Designing a minibinder for quinol monooxygenase YgiN

The site on quinol monooxygenase YgiN, from Eubacteriales, poses a problem of mixed chemistry. Its helices and strands present hydrophobic side chains among charges of both signs, so a binder has to cover oily surface while accommodating polar neighbors. All structures and binding outcomes here are calculated, and none is measured.

Target sequence: MFIVLVRYKCKQGLRENYLKAIKDNKIDEMSRSEEGCIRYEYSFGMEEDELILTEIWRDGEAIDYHKNSEHFARLGELKLQYVESTEFEKYSAEQI

Starting minibinder, 85 residues: MVDDEEVLEDLKEILELVKEFTYKSIMKAQRVLSALKASGKIAPELAEKVDELDDYLFYAGGDKAEKVIELLKDLIKDYRKRIKQ

Backbone model:
């Protein structure tokens, strides 16, 4: 099982617009519907303009399927418009 | 089937695409890398470095381009050494 934490620093004042665009394009819905997706969840960070995405995937094949999806490519387009920078962390994990 | 010369050629293509730093060039770089990972041609001893490159290219996209280019140059250097052996 893999956990991926993504922290977006959105362009000033655009965090809510970024999240709305993600939802309007159904990127969260489609990602969450993938067979190997255990969790795909957005939250607001404590810092201004920070959006956090928590992803949990069954295995590496699930991540590879996600990375090749049209909705992942569309998220890349939205990042150019709304995001100043991205940080990520990836962990191999088991639920205890 | 490992194929060091084909992998080296693909890595060079990915490097040039990342350097172009456009939406289309980054998307193509991601697709070339995905096909390369699925091919079975990557040397097992370099698979972890390829996975690290893949993580940065897909999750950070173009906003970590300097790191992606660094990883690509390291991999290209490693593959050139393998071919000389």
């Amino acid at each position: 099982m893999f956990i991926v934490l993504v922290r977006y620093k959105c362009k000033q004042g655009l965090r809510e617009n970024y999240l709305k665009a993600i939802k309007d394009n159904k990127i969260d819905e489609m990602s969450r519907s993938e067979e190997g997706c255990i969790r795909y969840e957005y939250s607001f960070g404590m810092e201004e303009d920070e959006l956090i995405l928590t992803e949990i995937w069954r295995d590496g094949e699930a991540i590879d399927y996600h990375k090749n999806s049209e909705h992942f490519a569309r998220l890349g387009e939205l990042k150019l418009q709304y995001v100043e920078s991205t940080e990520f962390e990836k962990y191999s994990a088991e639920q205890i | 089937m490992v194929d060091d010369e084909e992998v080296l050629e693909d890595l060079k293509e990915i490097l040039e695409l990342v350097k172009e730093f456009t939406y289309k060039s980054i998307m193509k770089a991601q697709r070339v890398l995905s096909a390369l990972k699925a091919s079975g041609k990557i040397a097992p001893e370099l698979a972890e470095k390829v996975d690290e490159l893949d993580d940065y290219l897909f999750y950070a996209g173009g906003d970590k381009a300097e790191k992606v280019i660094e990883l690509l140059k390291d991999l290209i250097k490693d593959y050139r050494k393998r071919i000389k052996q």

The binder meets the target through its second and third helices and the loop after the third. Each trial edits the incumbent, the best design so far, and is compared with it. Edits always refer to binder positions.

Trial 1. Q: What does D54P, a proline in the third helix, do? A: It is predicted to impair binding. The binder's Asp54 forms a salt bridge with target Lys67 but also lies near the like charge of target Asp64. The proline variant cannot be placed reliably, so its contacts are unknown. Proline cannot donate a backbone hydrogen bond and may distort the helix. The incumbent stays.

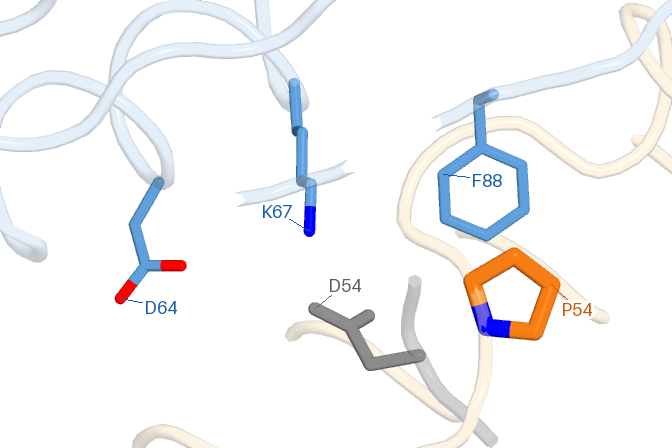
D54P overlaid on the incumbent's pose near target Asp64, Lys67 and Phe88, with the old side chain gray, the new one orange and target residues blue. Only one of the repeated predictions is pictured each time, with dashes for its possible hydrogen bonds; the text goes by what most predictions agree on, which may be fewer bonds.

Trial 2. Q: How does Y56F/Y59D, which changes two tyrosines in the third helix, fare? A: The pair is computed to be unfavorable, with an uncertain pose, and is dropped. Binder Tyr56 rests against target Phe88, while Tyr59 touches target Val4, Lys67 and Phe88 and hydrogen-bonds through its backbone to Lys79. Putting a charge in those largely hydrophobic surroundings seems more disruptive than removing a hydroxyl, but the edits are not separated.

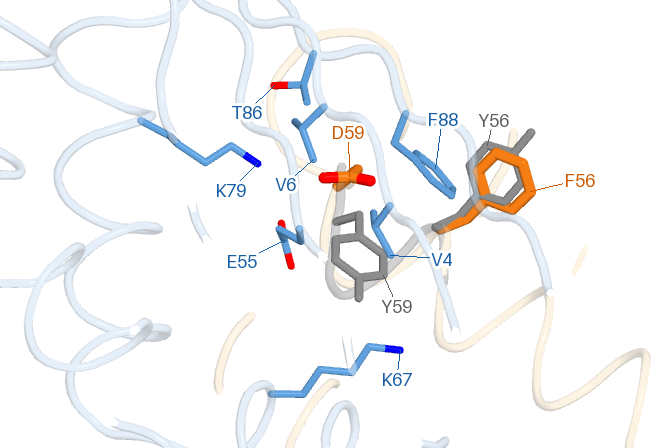
Y56F/Y59D overlaid on the incumbent's pose, with target residues including Val4, Lys67 and Phe88.

Trial 3. Q: What follows from K64H in the loop? A: Predicted binding is essentially unchanged. Binder Lys64 has a salt bridge to target Glu87, whereas histidine hydrogen-bonds to Glu87 and to the backbone of target Thr86. Binder Tyr23 also gains a hydrogen bond to the backbone of target Ala73. The exchange brings no clear benefit, so the incumbent remains.

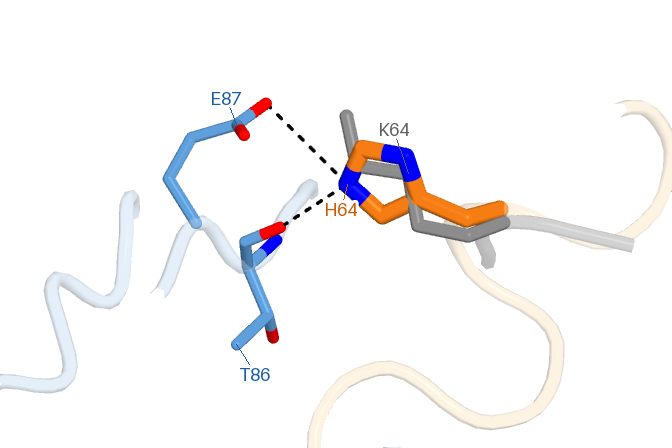
K64H beside target Thr86 and Glu87.

Trial 4. Q: What if K64A trims the same side chain to a methyl group? A: Affinity is expected to stay about the same. Alanine gives up the salt bridge to target Glu87 and makes no lasting contact in its place. Together with the histidine result, this suggests that the bridge contributes little, perhaps because water competes well for both charges. Lys64 is retained.

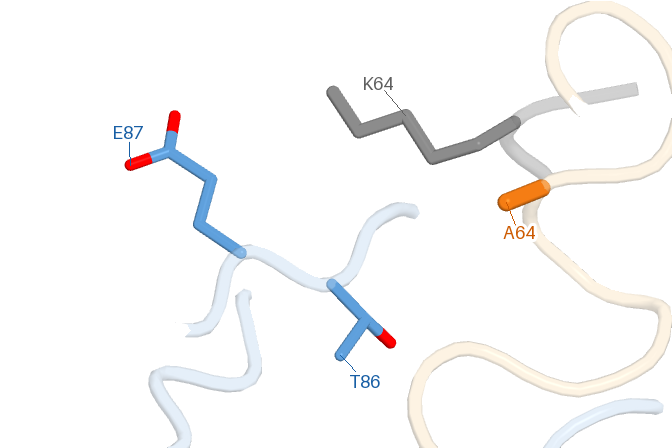
K64A with target Thr86 and Glu87.

Trial 5. Q: What comes of D55I/A60F, which adds hydrophobic bulk to the third helix and loop? A: It is predicted to destabilize the complex and is set aside. Binder Asp55 forms salt bridges with target Lys67 and Lys90, and both it and binder Ala60 lie against target Phe88. The variant has no dependable pose. Isoleucine cannot pair with the lysines, and phenylalanine may crowd a space that suits alanine, so either could be responsible.

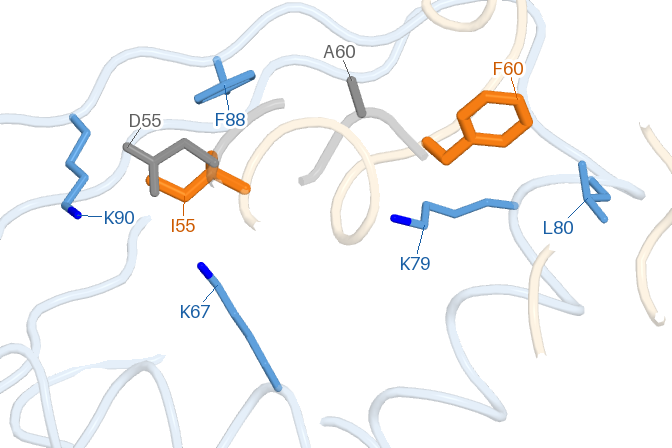
D55I/A60F with target residues including Lys67, Phe88 and Lys90.

Trial 6. Q: How does D54S, a small polar residue in the third helix, compare? A: It is expected to enhance affinity greatly, and the variant becomes the incumbent. Serine replaces the salt bridge to target Lys67 with a hydrogen bond and removes the negative charge near target Asp64. Binder Tyr59 also gains contact with target Val6 and Glu55, hydrogen-bonding to the latter. Serine plausibly relieves repulsion while, unlike proline, preserving both the helix and a polar link.

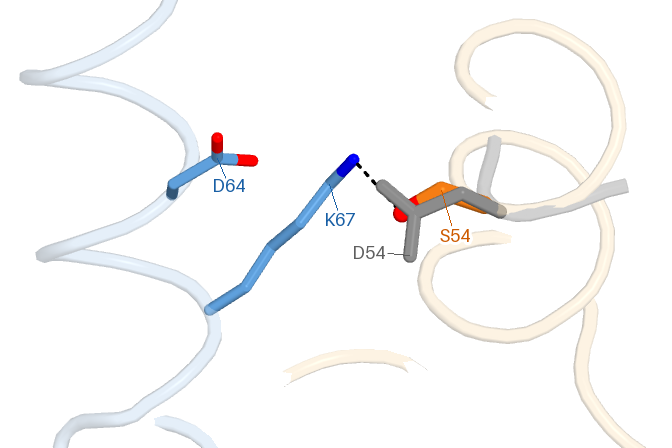
D54S next to target Asp64 and Lys67.

Trial 7. Q: What is the effect of L33M/A38K in the second helix? A: This variant is expected to be a weaker binder and is not kept. Neither position touches the target consistently, before or after. Binder Tyr23 even gains a hydrogen bond to the backbone of target Ala73, so the contacts do not explain the result.

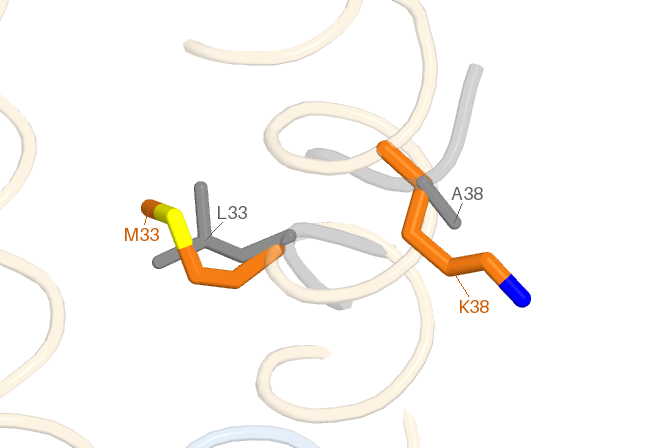
L33M/A38K, with no target residue near enough to be drawn.

Trial 8. Q: What happens with D55N/Y56D, at adjacent positions in the third helix? A: The pair is predicted to impair binding severely, leaves the pose unresolved and is discarded. Asparagine resembles binder Asp55 in shape but lacks the charge that pairs with target Lys67 and Lys90. Aspartate at 56 removes the ring that meets target Phe88. Moving the acid along by one residue apparently fails to compensate, although the two losses cannot be weighed separately.

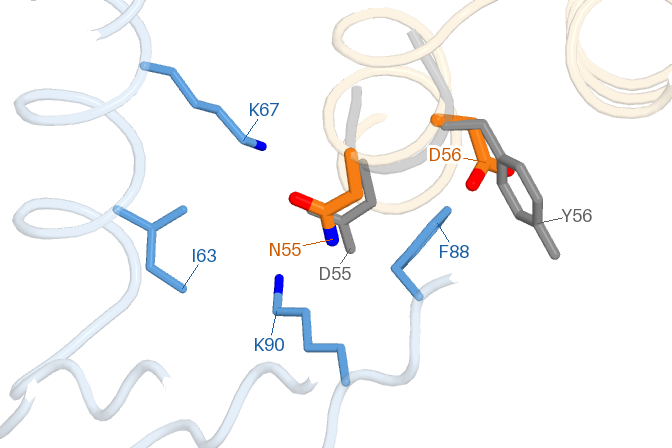
D55N/Y56D overlaid on the incumbent's pose near target Ile63, Lys67, Phe88 and Lys90.

Trial 9. Q: How does F58I/D63H, with one edit in the third helix and one in the loop, fare? A: It is computed to be strongly unfavorable, so the incumbent stands. Binder Phe58 lies against target Lys67 and Phe72. Binder Asp63 touches target Ser85 and hydrogen-bonds to Thr86, including its backbone. No trustworthy pose emerges for the variant. Isoleucine may cover less than the flat ring does, and histidine may fit the hydrogen bonds poorly.

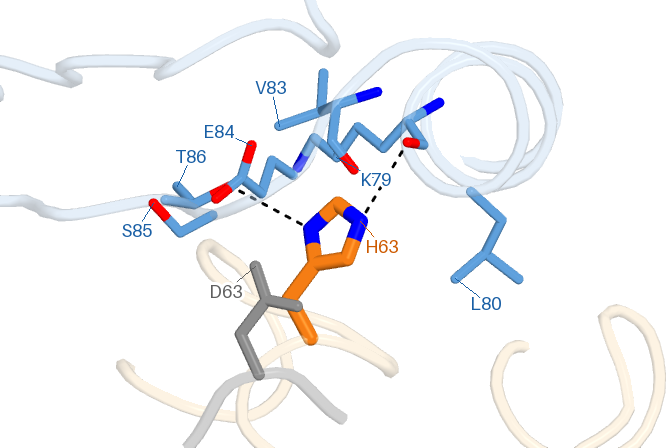
D63H with target residues including Lys79, Ser85 and Thr86.

Trial 10. Q: What does replacing two aromatic residues through Y56I/F58K do? A: A much weaker binder is expected, with no clear placement on the target, and the pair is dropped. Binder Tyr56 and Phe58 cover target Phe88 and Phe72, respectively. Both rings disappear, and the new lysine could bring a positive charge close to target Lys67. Lost packing and repulsion are both plausible causes.

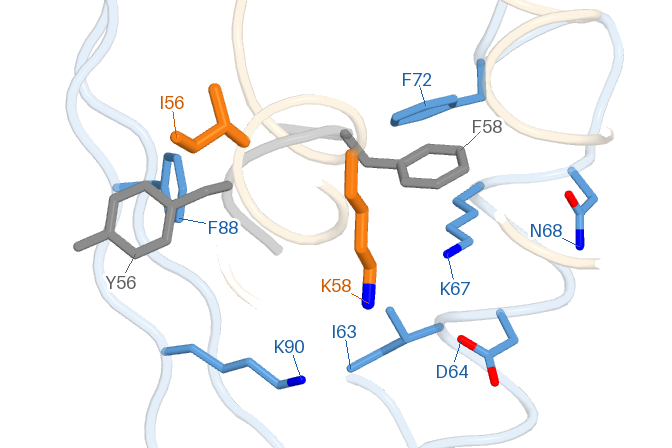
Y56I/F58K with target residues including Lys67, Phe72 and Phe88.

Trial 11. Q: What results from Y23W/D55L, spanning the second and third helices? A: The edits are predicted to destabilize the complex greatly and are not carried forward. Binder Tyr23 sits against target Glu77 and Leu80, where tryptophan might be too large. Leucine at 55 cannot form the salt bridges to target Lys67 and Lys90. The pose is doubtful, as it is for the earlier variants lacking Asp55, but each of these includes a second edit.

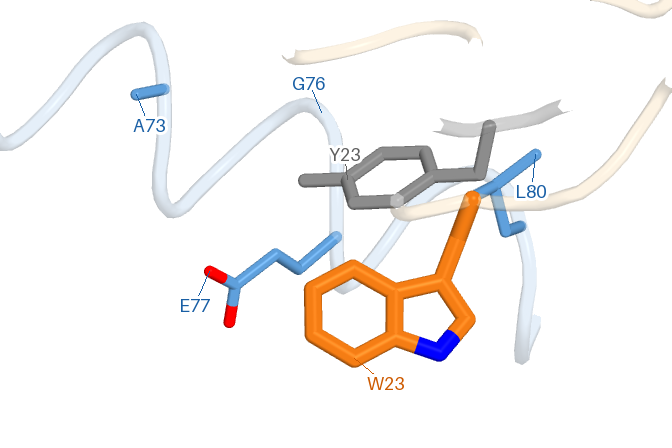
Y23W near target Ala73, Gly76, Glu77 and Leu80.

Trial 12. Q: How does S34G/D63E, which shortens a second-helix residue and lengthens a loop residue, compare? A: It is predicted to improve binding, and both edits enter the incumbent. Glycine gives up the hydrogen bond from binder Ser34 to target Asn68 and only grazes that residue. Glu63 keeps the aspartate's contacts with target Ser85 and Thr86 and adds packing against Thr86 and a salt bridge to target Lys79. Its longer reach is an appealing explanation, though neither edit is tested alone.

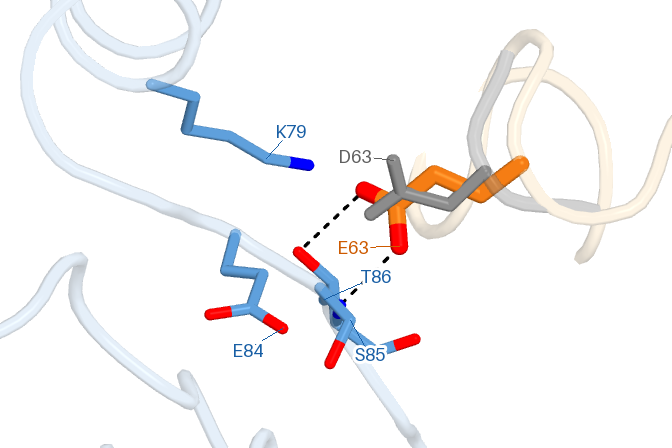
D63E beside target Lys79, Glu84, Ser85 and Thr86.

Trial 13. Q: What do the two loop edits D3N/G62M do? A: Together they are expected to enhance affinity, and both are kept. Neither position has a persistent target contact in either design. Elsewhere, binder Tyr23 gains packing against target Gly76, while binder Glu63 loses its contact with target Ser85 and its hydrogen bond to the Thr86 backbone. These mixed shifts offer no clear explanation.

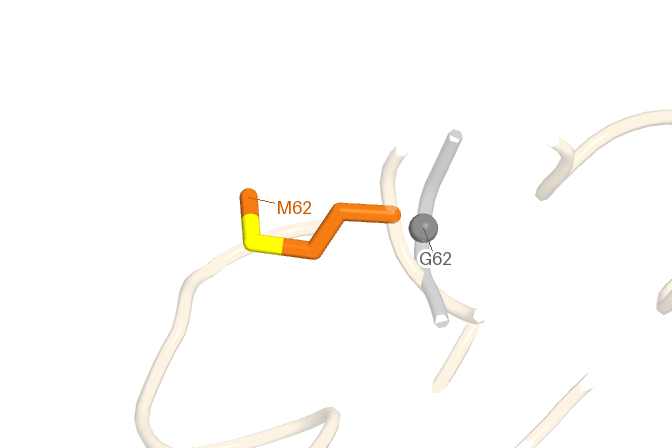
G62M, with no target residue close enough to appear.

Trial 14. Q: What if E63L puts a hydrophobic side chain in the loop? A: It is computed to be highly unfavorable, and Glu63 stays. The glutamate has a salt bridge to target Lys79 and a hydrogen bond to target Thr86. Leucine loses both and merely rests against target Ser85, while binder Ala60 loses contact with target Phe88. This single edit suggests that the position needs polar partnering that a hydrophobic contact cannot replace.

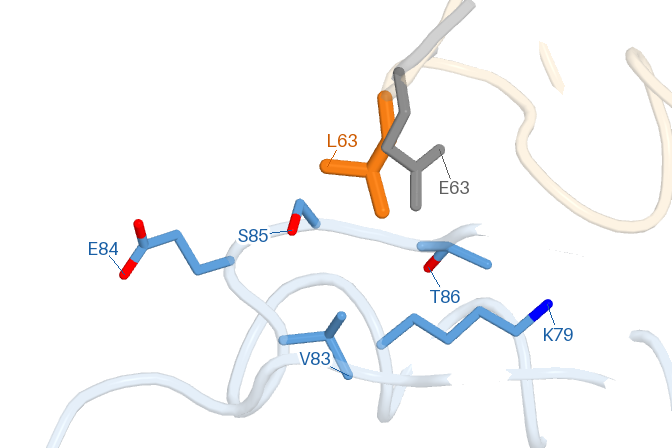
E63L with target residues including Lys79, Ser85 and Thr86.

Trial 15. Q: What is the effect of K37N in the second helix? A: It is expected to reduce affinity sharply and is discarded. In the incumbent, binder Lys37 forms a salt bridge with target Asp64, despite lying near the like charge of target Lys67. The shorter, neutral asparagine hardly reaches Asp64. Binder Glu63 also loses its bridge to target Lys79, while binder Gly34 gains a backbone hydrogen bond to target Asn68. The lost ion pairs seem to outweigh that bond and any relief of repulsion.

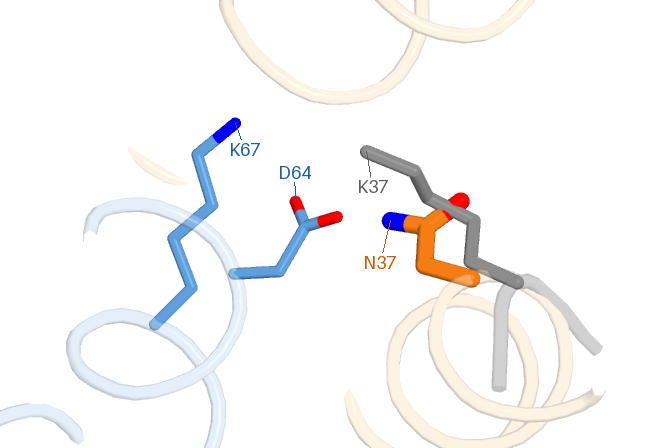
K37N near target Asp64 and Lys67.

Trial 16. Q: How does S54Y/Y59N, which moves a tyrosine along the third helix, fare? A: A large impairment of binding is predicted, with no reliable pose, and the incumbent holds. Binder Tyr59 now touches target Val4, Val6, Glu55, Lys67, Phe72 and Phe88 and hydrogen-bonds to Glu55. Asparagine is probably too small and polar to fill that space. Tyrosine at 54 may also crowd the spot where serine bonds to target Lys67.

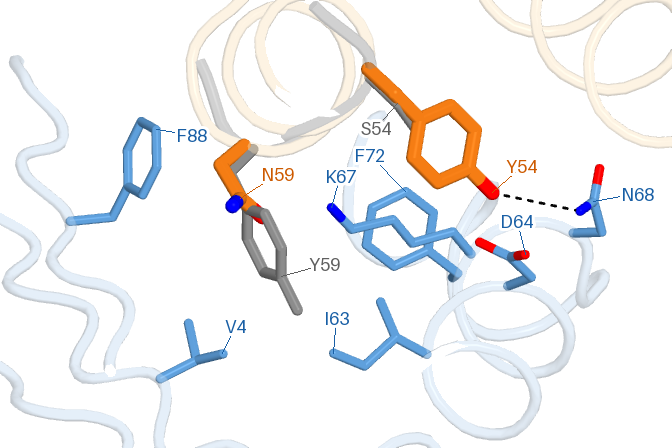
S54Y/Y59N with target residues including Val4, Asp64, Lys67, Phe72 and Phe88.

Trial 17. Q: What does Y23K in the second helix do? A: It is predicted to destabilize the complex, so Tyr23 is retained. The tyrosine lies against target Gly76, Glu77 and Leu80 and hydrogen-bonds to the Glu77 backbone. Lysine keeps only the Leu80 contact and forms no salt bridge with Glu77, while binder Tyr59 loses contact with target Phe72. The ring's shape and hydroxyl appear to suit this helix better than a flexible positive side chain.

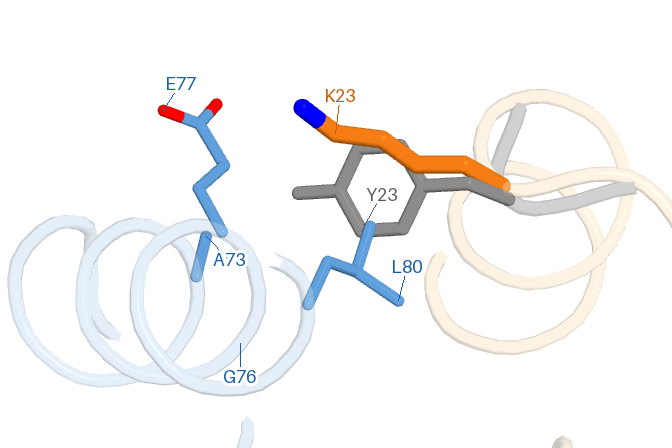
Y23K with target Ala73, Gly76, Glu77 and Leu80.

The best design overall is the one from trial 13, carrying D3N/S34G/D54S/G62M/D63E. It is expected to be a far stronger binder than the starting design, and its interface is modelled with confidence.

Final sequence: MVNDEEVLEDLKEILELVKEFTYKSIMKAQRVLGALKASGKIAPELAEKVDELSDYLFYAGMEKAEKVIELLKDLIKDYRKRIKQ

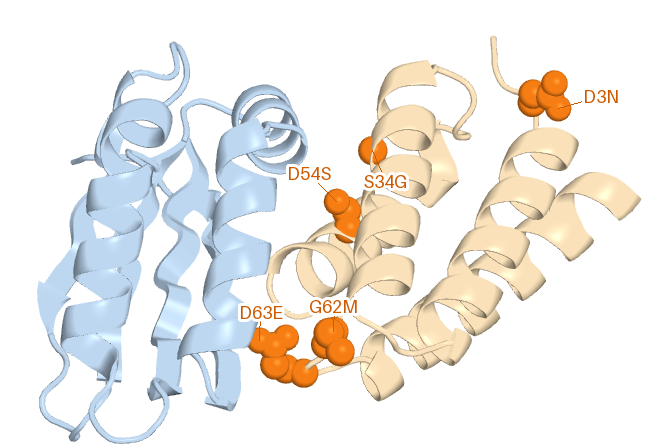
The whole final complex, with the target pale blue, the binder pale orange and side chains that differ from the start shown as orange spheres.

The predictions favor a binder with aromatic rings over the target's hydrophobic surface. Binder Tyr59 reaches target Val4, Val6 and Glu55, Phe58 meets target Phe72, Tyr56 and a small Ala60 meet target Phe88, and Tyr23 lies along the helix bearing target Leu80. Of these, only Tyr23 is tested by a single edit, so the evidence for the others is less direct.

Around the rings, the predictions favor charges matched to their neighbors: binder Lys37 facing target Asp64, Glu63 facing target Lys79 and Thr86, and probably Asp55 between target Lys67 and Lys90. Binder position 54 does best with small, neutral serine, while position 64 tolerates histidine or alanine. The changes to avoid, on these predictions, are an acid or proline at 54, leucine at 63, loss of the positive charge at 37, and replacement of the interface rings with small or charged side chains.